Engineer: The binder covers a mostly helical face of arsenate reductase from Rhodocytophaga, plus the edge of its sheet.

The target sequence is: MDFNKDTVLIIYKGNSRSDKEGYGYASALKPHVHDIDVTKEPLTSTQIKEIADKLGVDVEALVDKESDIYKEEYTGMSFDASNWLNILSQKPGLLRTPIIFDGENGHIFESGRDVIKYGTTQKGM

The starting three-helix, 70-residue minibinder is: PSEEEEEAAFDLIIYMQQGLLNDEEKRAALEYLRELVEEMEGSDDEADRELARAFERIIRRVEERLRASQ

Modelled complex:
């Protein structure tokens, strides 16, 4: 993936109202938009590893532990990074979204609405 | 604006960004977005006015991209 200073990269779920809100706000951050709807184009394990590396987090940090899938199928389980990469590539619903790279700066947002707070902080400062 | 109106606005922003709307549909979408901004700007609630300003930034970026793509 291309982490370009003039582009906002928006990784989102197209069936998520919250993520669509985040998309809207994020699309104003840079002149160019690169979007990935993970429900239509699931990320590969390599792409997920790259995202985690660019965010400076462990792969497990990309897991949405508040999702129903996690609570029902994975609560109490311990996996290494390789296993989480495979799981996330096969089950996009487990990926924490939206993930937005505002040029070189990457962030995982708890909800799309939180993207407006990020944008306001950058502008209002 | 209702939750349904806000979701429609974000869908239209996404559709315009992805090149899924023709010229007539783009015009209608921008008119819809501007009507929502006017409603929020007229609100007594500062939070609504802040959201209006965020929407205005989104609209400007979309319009810029549409002009640049022509």
């Amino acid at each position: 993936m291309d982490f370009n200073k003039d582009t906002v990269l928006i990784i989102y779920k197209g069936n998520s109202r919250s993520d669509k809100e985040g998309y809207g706000y994020a699309s104003a951050l840079k002149p160019h938009v690169h979007d990935i709807d993970v429900t239509k184009e699931p990320l590969t394990s390599t792409q997920i590893k790259e995202i985690a590396d660019k965010l400076g987090v462990d792969v497990e940090a990309l897991v949405d532990k508040e999702s129903d899938i996690y609570k029902e199928e994975y609560t109490g389980m311990s996996f290494d990074a390789s296993n989480w990469l495979n799981i996330l590539s096969q089950k996009p619903g487990l990926l924490r979204t939206p993930i937005i790279f505002d040029g070189e700066n990457g962030h995982i947002f708890e909800s799309g609405r939180d993207v407006i707070k990020y944008g306001t902080t950058q502008k209002g400062m | 604006p209702s939750e349904e109106e806000e979701e429609a606005a974000f869908d239209l922003i996404i559709y315009m960004q992805q090149g899924l709307l023709n010229d007539e549909e783009k015009r209608a979408a921008l008119e819809y977005l501007r009507e929502l901004v006017e409603e929020m700007e007229g609100s007594d609630d500062e939070a609504d006015r802040e959201l209006a300003r965020a929407f205005e930034r989104i609209i400007r970026r979309v319009e810029e991209r549409l002009r640049a793509s022509q």

Analyst: Its first and third helices form most of the interface. All structures and binding outcomes here are computational estimates, and none has been measured.

Engineer: The first round mutates the binder with Ile14→Val + Gln17→Ile + Phe55→Trp. Ile14 rests against target Lys20 and Tyr23, Gln17 against Tyr23 and Val33, and Phe55 against Tyr25. What happens?

Analyst: Predicted affinity holds level, so the start remains the running best. Val14 keeps the same partners, Ile17 also reaches target Ser27, and Trp55 hydrogen-bonds to Tyr25, without net benefit.

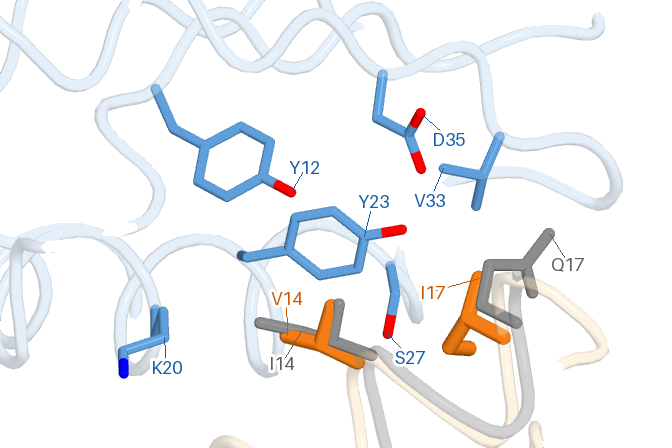
Gln17→Ile and Ile14→Val near target Lys20, Tyr23, Ser27 and Val33, with old side chains gray, new ones orange and target residues blue. Dashes in these pictures mark polar contacts in a single prediction; the discussion ignores those that don't recur across predictions.

Engineer: What about Glu6→Leu, in the first helix? The glutamate forms a salt bridge with target Arg17.

Analyst: It scores above the start and becomes the running best. Leu6 has no lasting target contact, but binder Glu3 takes over Arg17, and Asp45 pairs with target Arg113. The benefit may come from those rearranged charge pairs.

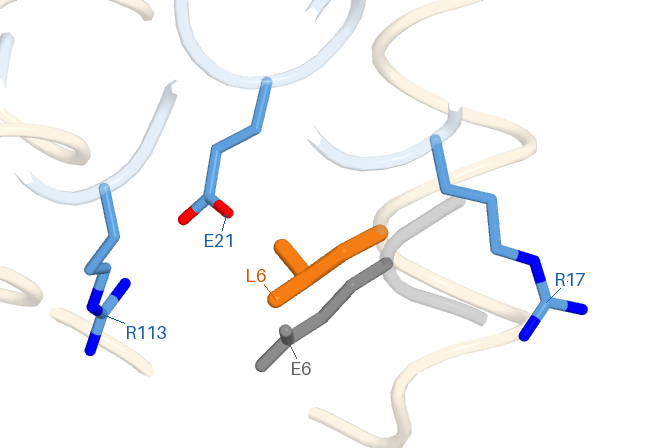
Glu6→Leu with target Arg17, Glu21 and Arg113.

Engineer: Next is Phe10→Tyr, whose ring lies over target Lys20, Glu21 and Gly24.

Analyst: Predicted affinity increases greatly, and the mutation is carried forward. Tyr10 stays against Lys20 and Glu21 and hydrogen-bonds to the latter, while binder Ile13 meets target Tyr23. The hydroxyl or the adjusted packing could contribute, and this round cannot separate them.

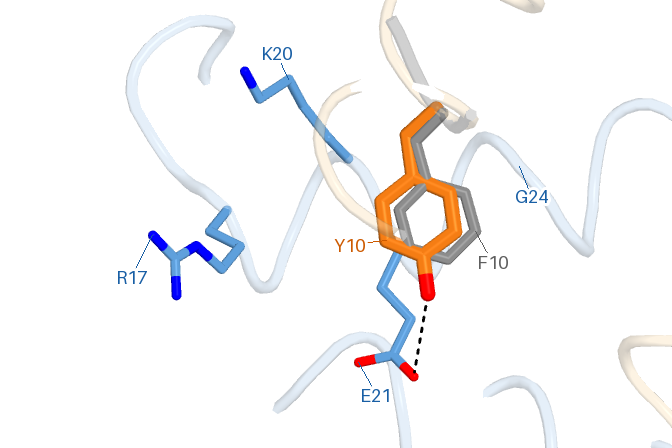
Phe10→Tyr with target Arg17, Lys20, Glu21 and Gly24.

Engineer: And Arg61→Lys, in the third helix? The arginine hydrogen-bonds to the target backbone at Ser27, Ala28 and Lys30.

Analyst: That scores far below the running best and is dropped. Lys61 retains only the Ser27 bond, and binder Glu50 and Arg65 lose their hydrogen bonds too. Charge alone seems insufficient here, and the wider disturbance may matter as much as the local loss.

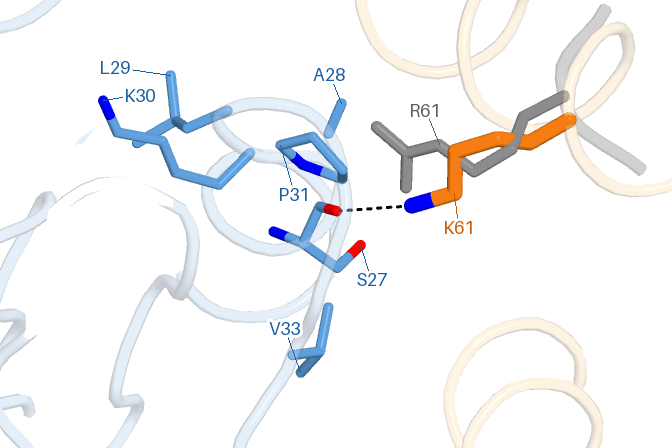
Arg61→Lys with target Ser27, Ala28, Lys30 and Pro31.

Engineer: Consider Ala54→Ile + Phe55→Ile + Arg65→Glu. Ala54 touches target Tyr25, Phe55 grazes Gly24, and Arg65 hydrogen-bonds to the Pro31 backbone.

Analyst: The set is computed to be strongly unfavorable and is discarded. Ile54 still meets Tyr25, but Ile55 and Glu65 sit free of the target, and binder Glu50 loses its bond to Tyr25. Crowding at 54 is plausible, though no mutation is isolated.

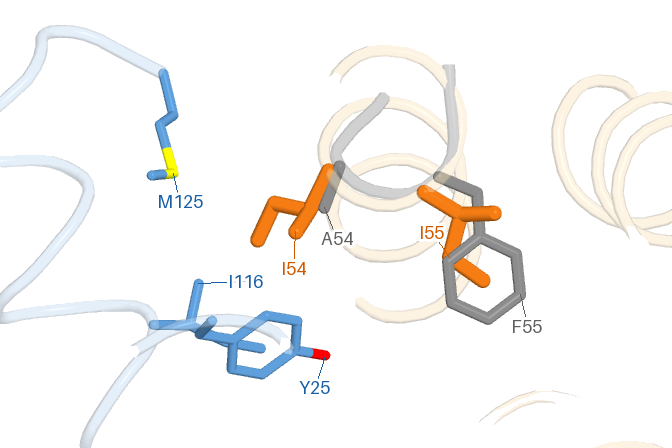
Ala54→Ile and Phe55→Ile with target Tyr25, Ile116 and Met125, the old binder overlaid on the new pose.

Engineer: How does Arg57→Trp fare? The arginine leans on target Ala28, close to the similarly charged Lys123.

Analyst: It is predicted to diminish binding sharply, so Arg57 stays. Trp57 contacts target Tyr25, Ala28 and Lys123, but the binder shifts, losing contacts at Ile13, Glu46 and Ala47. Accommodating the bulky ring probably costs more than removing the repulsion gains.

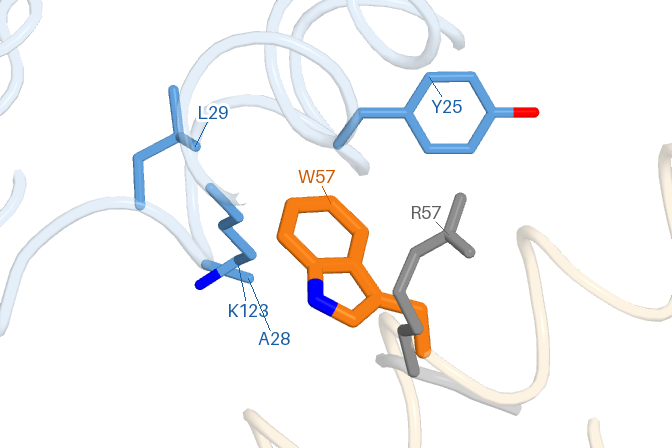
Arg57→Trp with target Tyr25, Ala28 and Lys123, the old binder overlaid on the new pose.

Engineer: Now Gln17→Asn + Ala47→Leu + Glu50→Ala. Gln17 touches target Tyr23 and Val33, and Ala47 touches Arg113. Glu50 hydrogen-bonds to Tyr25 and lies against Ile116 and Thr120.

Analyst: Together they are predicted to boost binding, giving a new running best. Asn17 hydrogen-bonds to target Tyr23 and Ser27, Leu47 spreads across Arg113, Ile116 and Lys117, and Ala50 only brushes the surface. Binder Gln18 also bonds to target Asp35. Better polar pairing and nonpolar coverage could both help, but the credit belongs to the group.

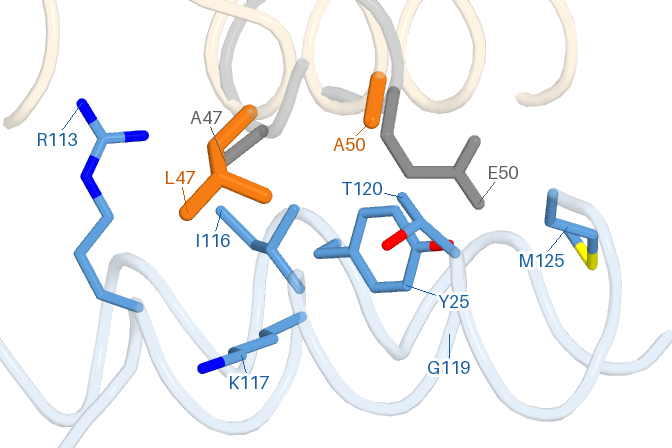
Glu50→Ala and Ala47→Leu with target Tyr25, Arg113, Ile116, Lys117 and Thr120.

Engineer: What follows from Leu33→Ile + Ser43→Glu + Arg65→Glu? Leu33, in the middle helix, and Ser43, in a loop, have no persistent target partners. Arg65 bonds to the target's Pro31 backbone.

Analyst: It scores alongside the running best, which stands. None of the new side chains engages the target, suggesting that the Pro31 bond is dispensable here.

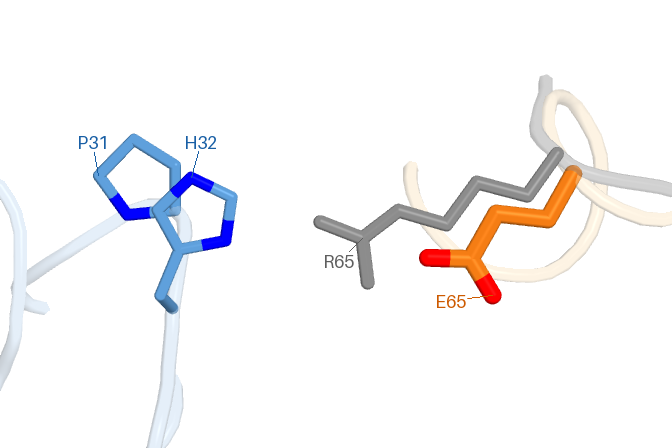
Arg65→Glu with target Pro31 and His32.

Engineer: Take Leu47→Thr, where leucine covers target Arg113, Ile116 and Lys117.

Analyst: Predicted affinity is essentially unchanged, and leucine stays. Thr47 gives up Lys117 but keeps the others, so that extra reach appears unnecessary.

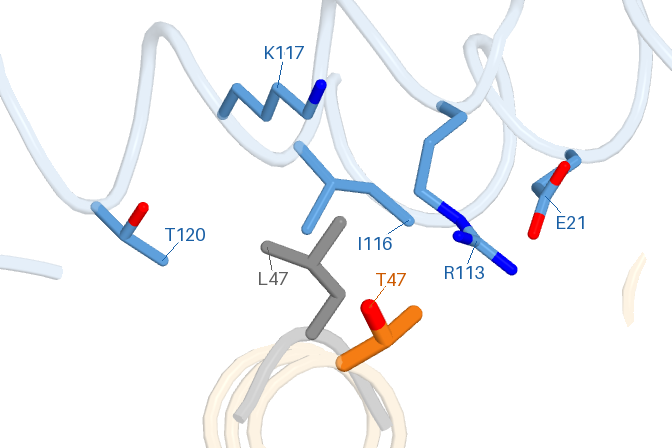
Leu47→Thr with target Arg113, Ile116 and Lys117.

Engineer: Then Glu3→Asp + Ile58→Val + Arg61→Gln? Glu3 pairs with target Arg17, and Ile58 touches Ser27 and Ala28. Arg61 bonds to the backbone there and at Lys30, beside Pro31.

Analyst: The combination is computed to be neutral and is not adopted. Asp3 loses the salt bridge, Val58 keeps only Ala28, and Gln61 merely skims the target. So Arg61's lost bonds cannot by themselves explain the lysine result, although the background differs.

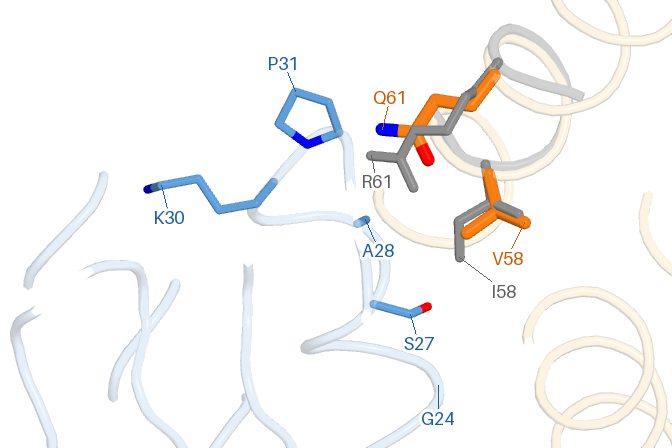
Arg61→Gln and Ile58→Val with target Ser27, Ala28, Lys30 and Pro31.

Engineer: What does Leu47→Phe do to the patch leucine covers, target Arg113, Ile116 and Lys117?

Analyst: It scores about level, leaving the running best in place. Phe47 touches Arg113 and Ile116, as threonine does, so this site seems tolerant of size.

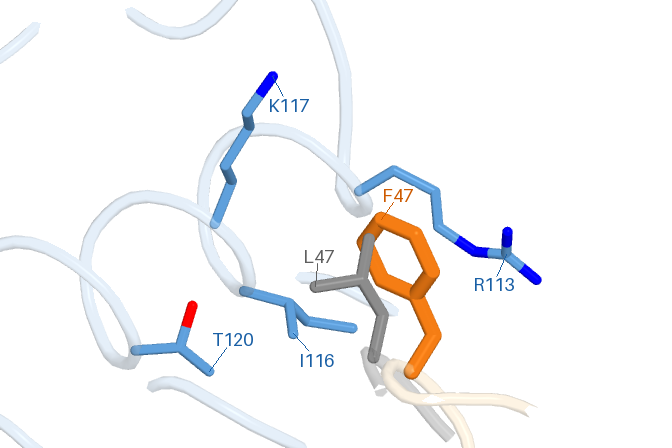
Leu47→Phe with target Arg113, Ile116 and Lys117.

Engineer: And Glu3→Gln + Glu4→Leu + Leu47→Phe? Glu3 has its salt bridge to target Arg17, Glu4 grazes that arginine, and Leu47 covers the same patch.

Analyst: Predicted binding hardly moves, and nothing is carried forward. Gln3 hydrogen-bonds to Arg17, Leu4 stays clear of the target, and Phe47 matches leucine's contacts. These look like even exchanges.

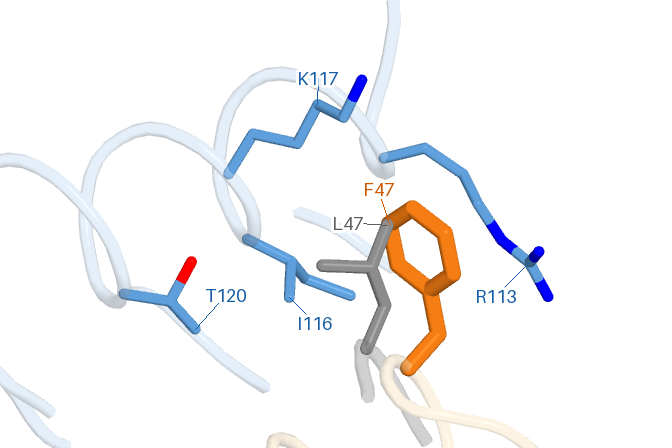
Leu47→Phe with target Arg113, Ile116, Lys117 and Thr120.

Engineer: How about Ala54→Leu alone? The alanine's methyl sits against target Tyr25.

Analyst: Predicted affinity decreases steeply, so alanine remains. Leu54 gains no partner, while the binder's first helix loses contacts with target Tyr12, Arg17 and Ser27. A larger side chain probably disturbs how both helices sit, which also fits the round containing Ile54.

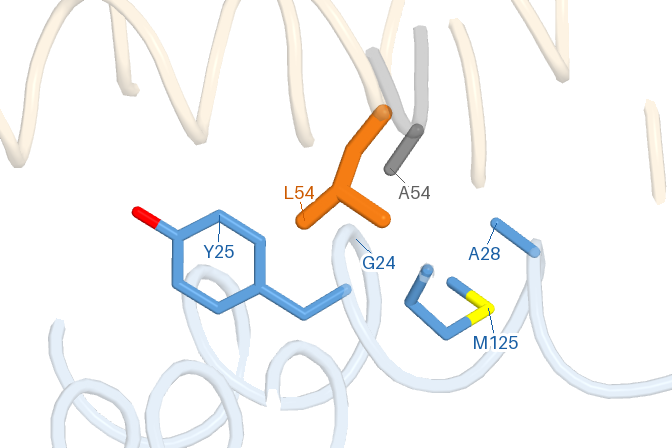
Ala54→Leu with target Gly24, Tyr25, Ala28 and Met125.

Engineer: What about Glu3→Gln by itself, at the salt bridge with target Arg17?

Analyst: It scores on a par with the running best and is set aside. Gln3 still touches Arg17. The charge may be expendable because binder Glu7 also pairs with that arginine.

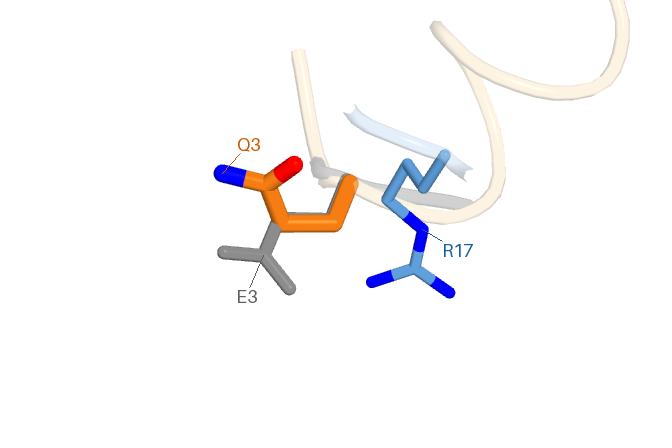
Glu3→Gln with target Arg17.

Engineer: Next, Glu7→Asp + Tyr10→Trp + Ala54→Val. Glu7 forms salt bridges with target Arg17 and Lys20, Tyr10 rests on Lys20 and Glu21, and Ala54 meets Tyr25.

Analyst: This scores far below the running best and is left behind. The shorter Asp7 bridges only to Lys20, Trp10 adds Gly24, and Val54 still touches Tyr25. Binder Asn17 loses its hydrogen bonds. Bulk at 54 is again a suspect, but the other mutations could contribute.

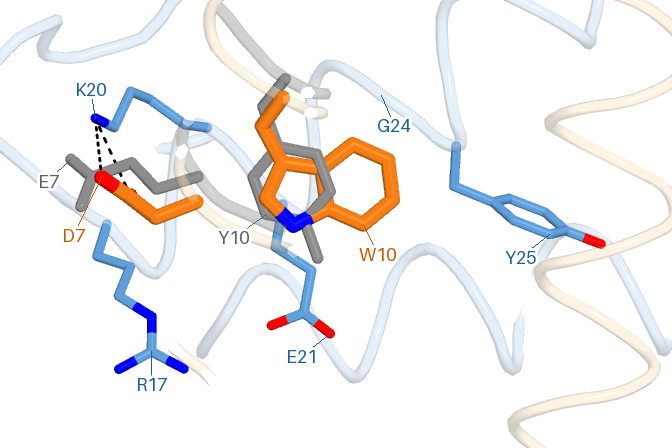
Tyr10→Trp and Glu7→Asp with target Arg17, Lys20, Glu21 and Gly24.

Engineer: And Tyr10→Phe? The tyrosine currently lies against target Lys20 and Glu21 without a steady hydrogen bond.

Analyst: The reversal is computed to be neutral, and tyrosine stays. Phe10 keeps the same partners. The hydroxyl therefore seems unnecessary in this background, and the contacts do not fully explain its earlier large gain.

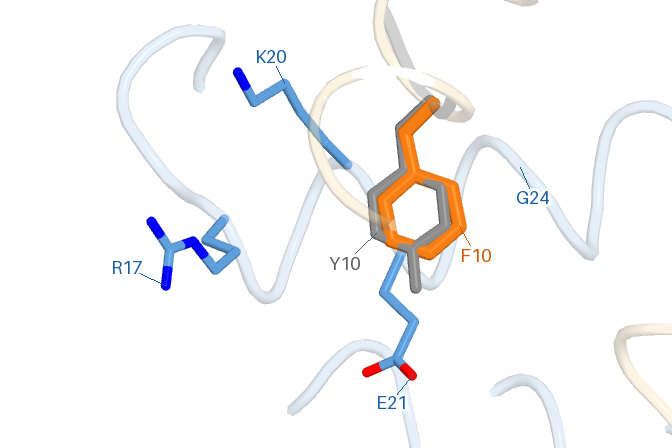
Tyr10→Phe with target Arg17, Lys20, Glu21 and Gly24.

Engineer: Which design comes out best overall?

Analyst: The one carrying Glu6→Leu + Phe10→Tyr + Gln17→Asn + Ala47→Leu + Glu50→Ala. It scores far above the start, with a confidently predicted interface.

Its sequence is: PSEEELEAAYDLIIYMNQGLLNDEEKRAALEYLRELVEEMEGSDDELDRALARAFERIIRRVEERLRASQ

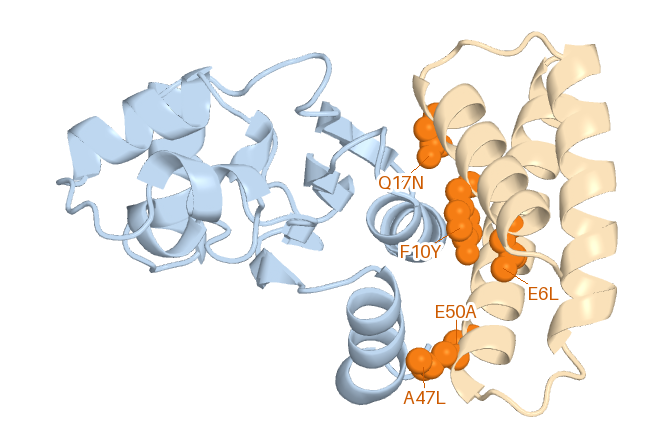
The final complex, with the target pale blue, the binder pale orange and side chains that differ from the start as orange spheres.

Engineer: So what does this target want from a binder?

Analyst: The predictions favor acidic side chains facing its positive patches: binder Glu7 and Asp11 at target Arg17 and Lys20, and Asp45 and Asp48 at Arg113. Tyrosine or phenylalanine suits binder position 10, over target Lys20 and Glu21. Nonpolar Ile13 and Ile14 cover target Tyr23, and Leu51 covers Tyr25 and Ile116. Polar Asn17 and Gln18 bond to target Tyr23, Ser27 and Asp35. Several of these roles rest on modelled contacts alone.

Binder positions 3, 47 and 65 appear forgiving. The predictions favor keeping position 54 small against target Tyr25, and avoiding tryptophan at 57 and lysine at 61, where arginine reaches the target backbone.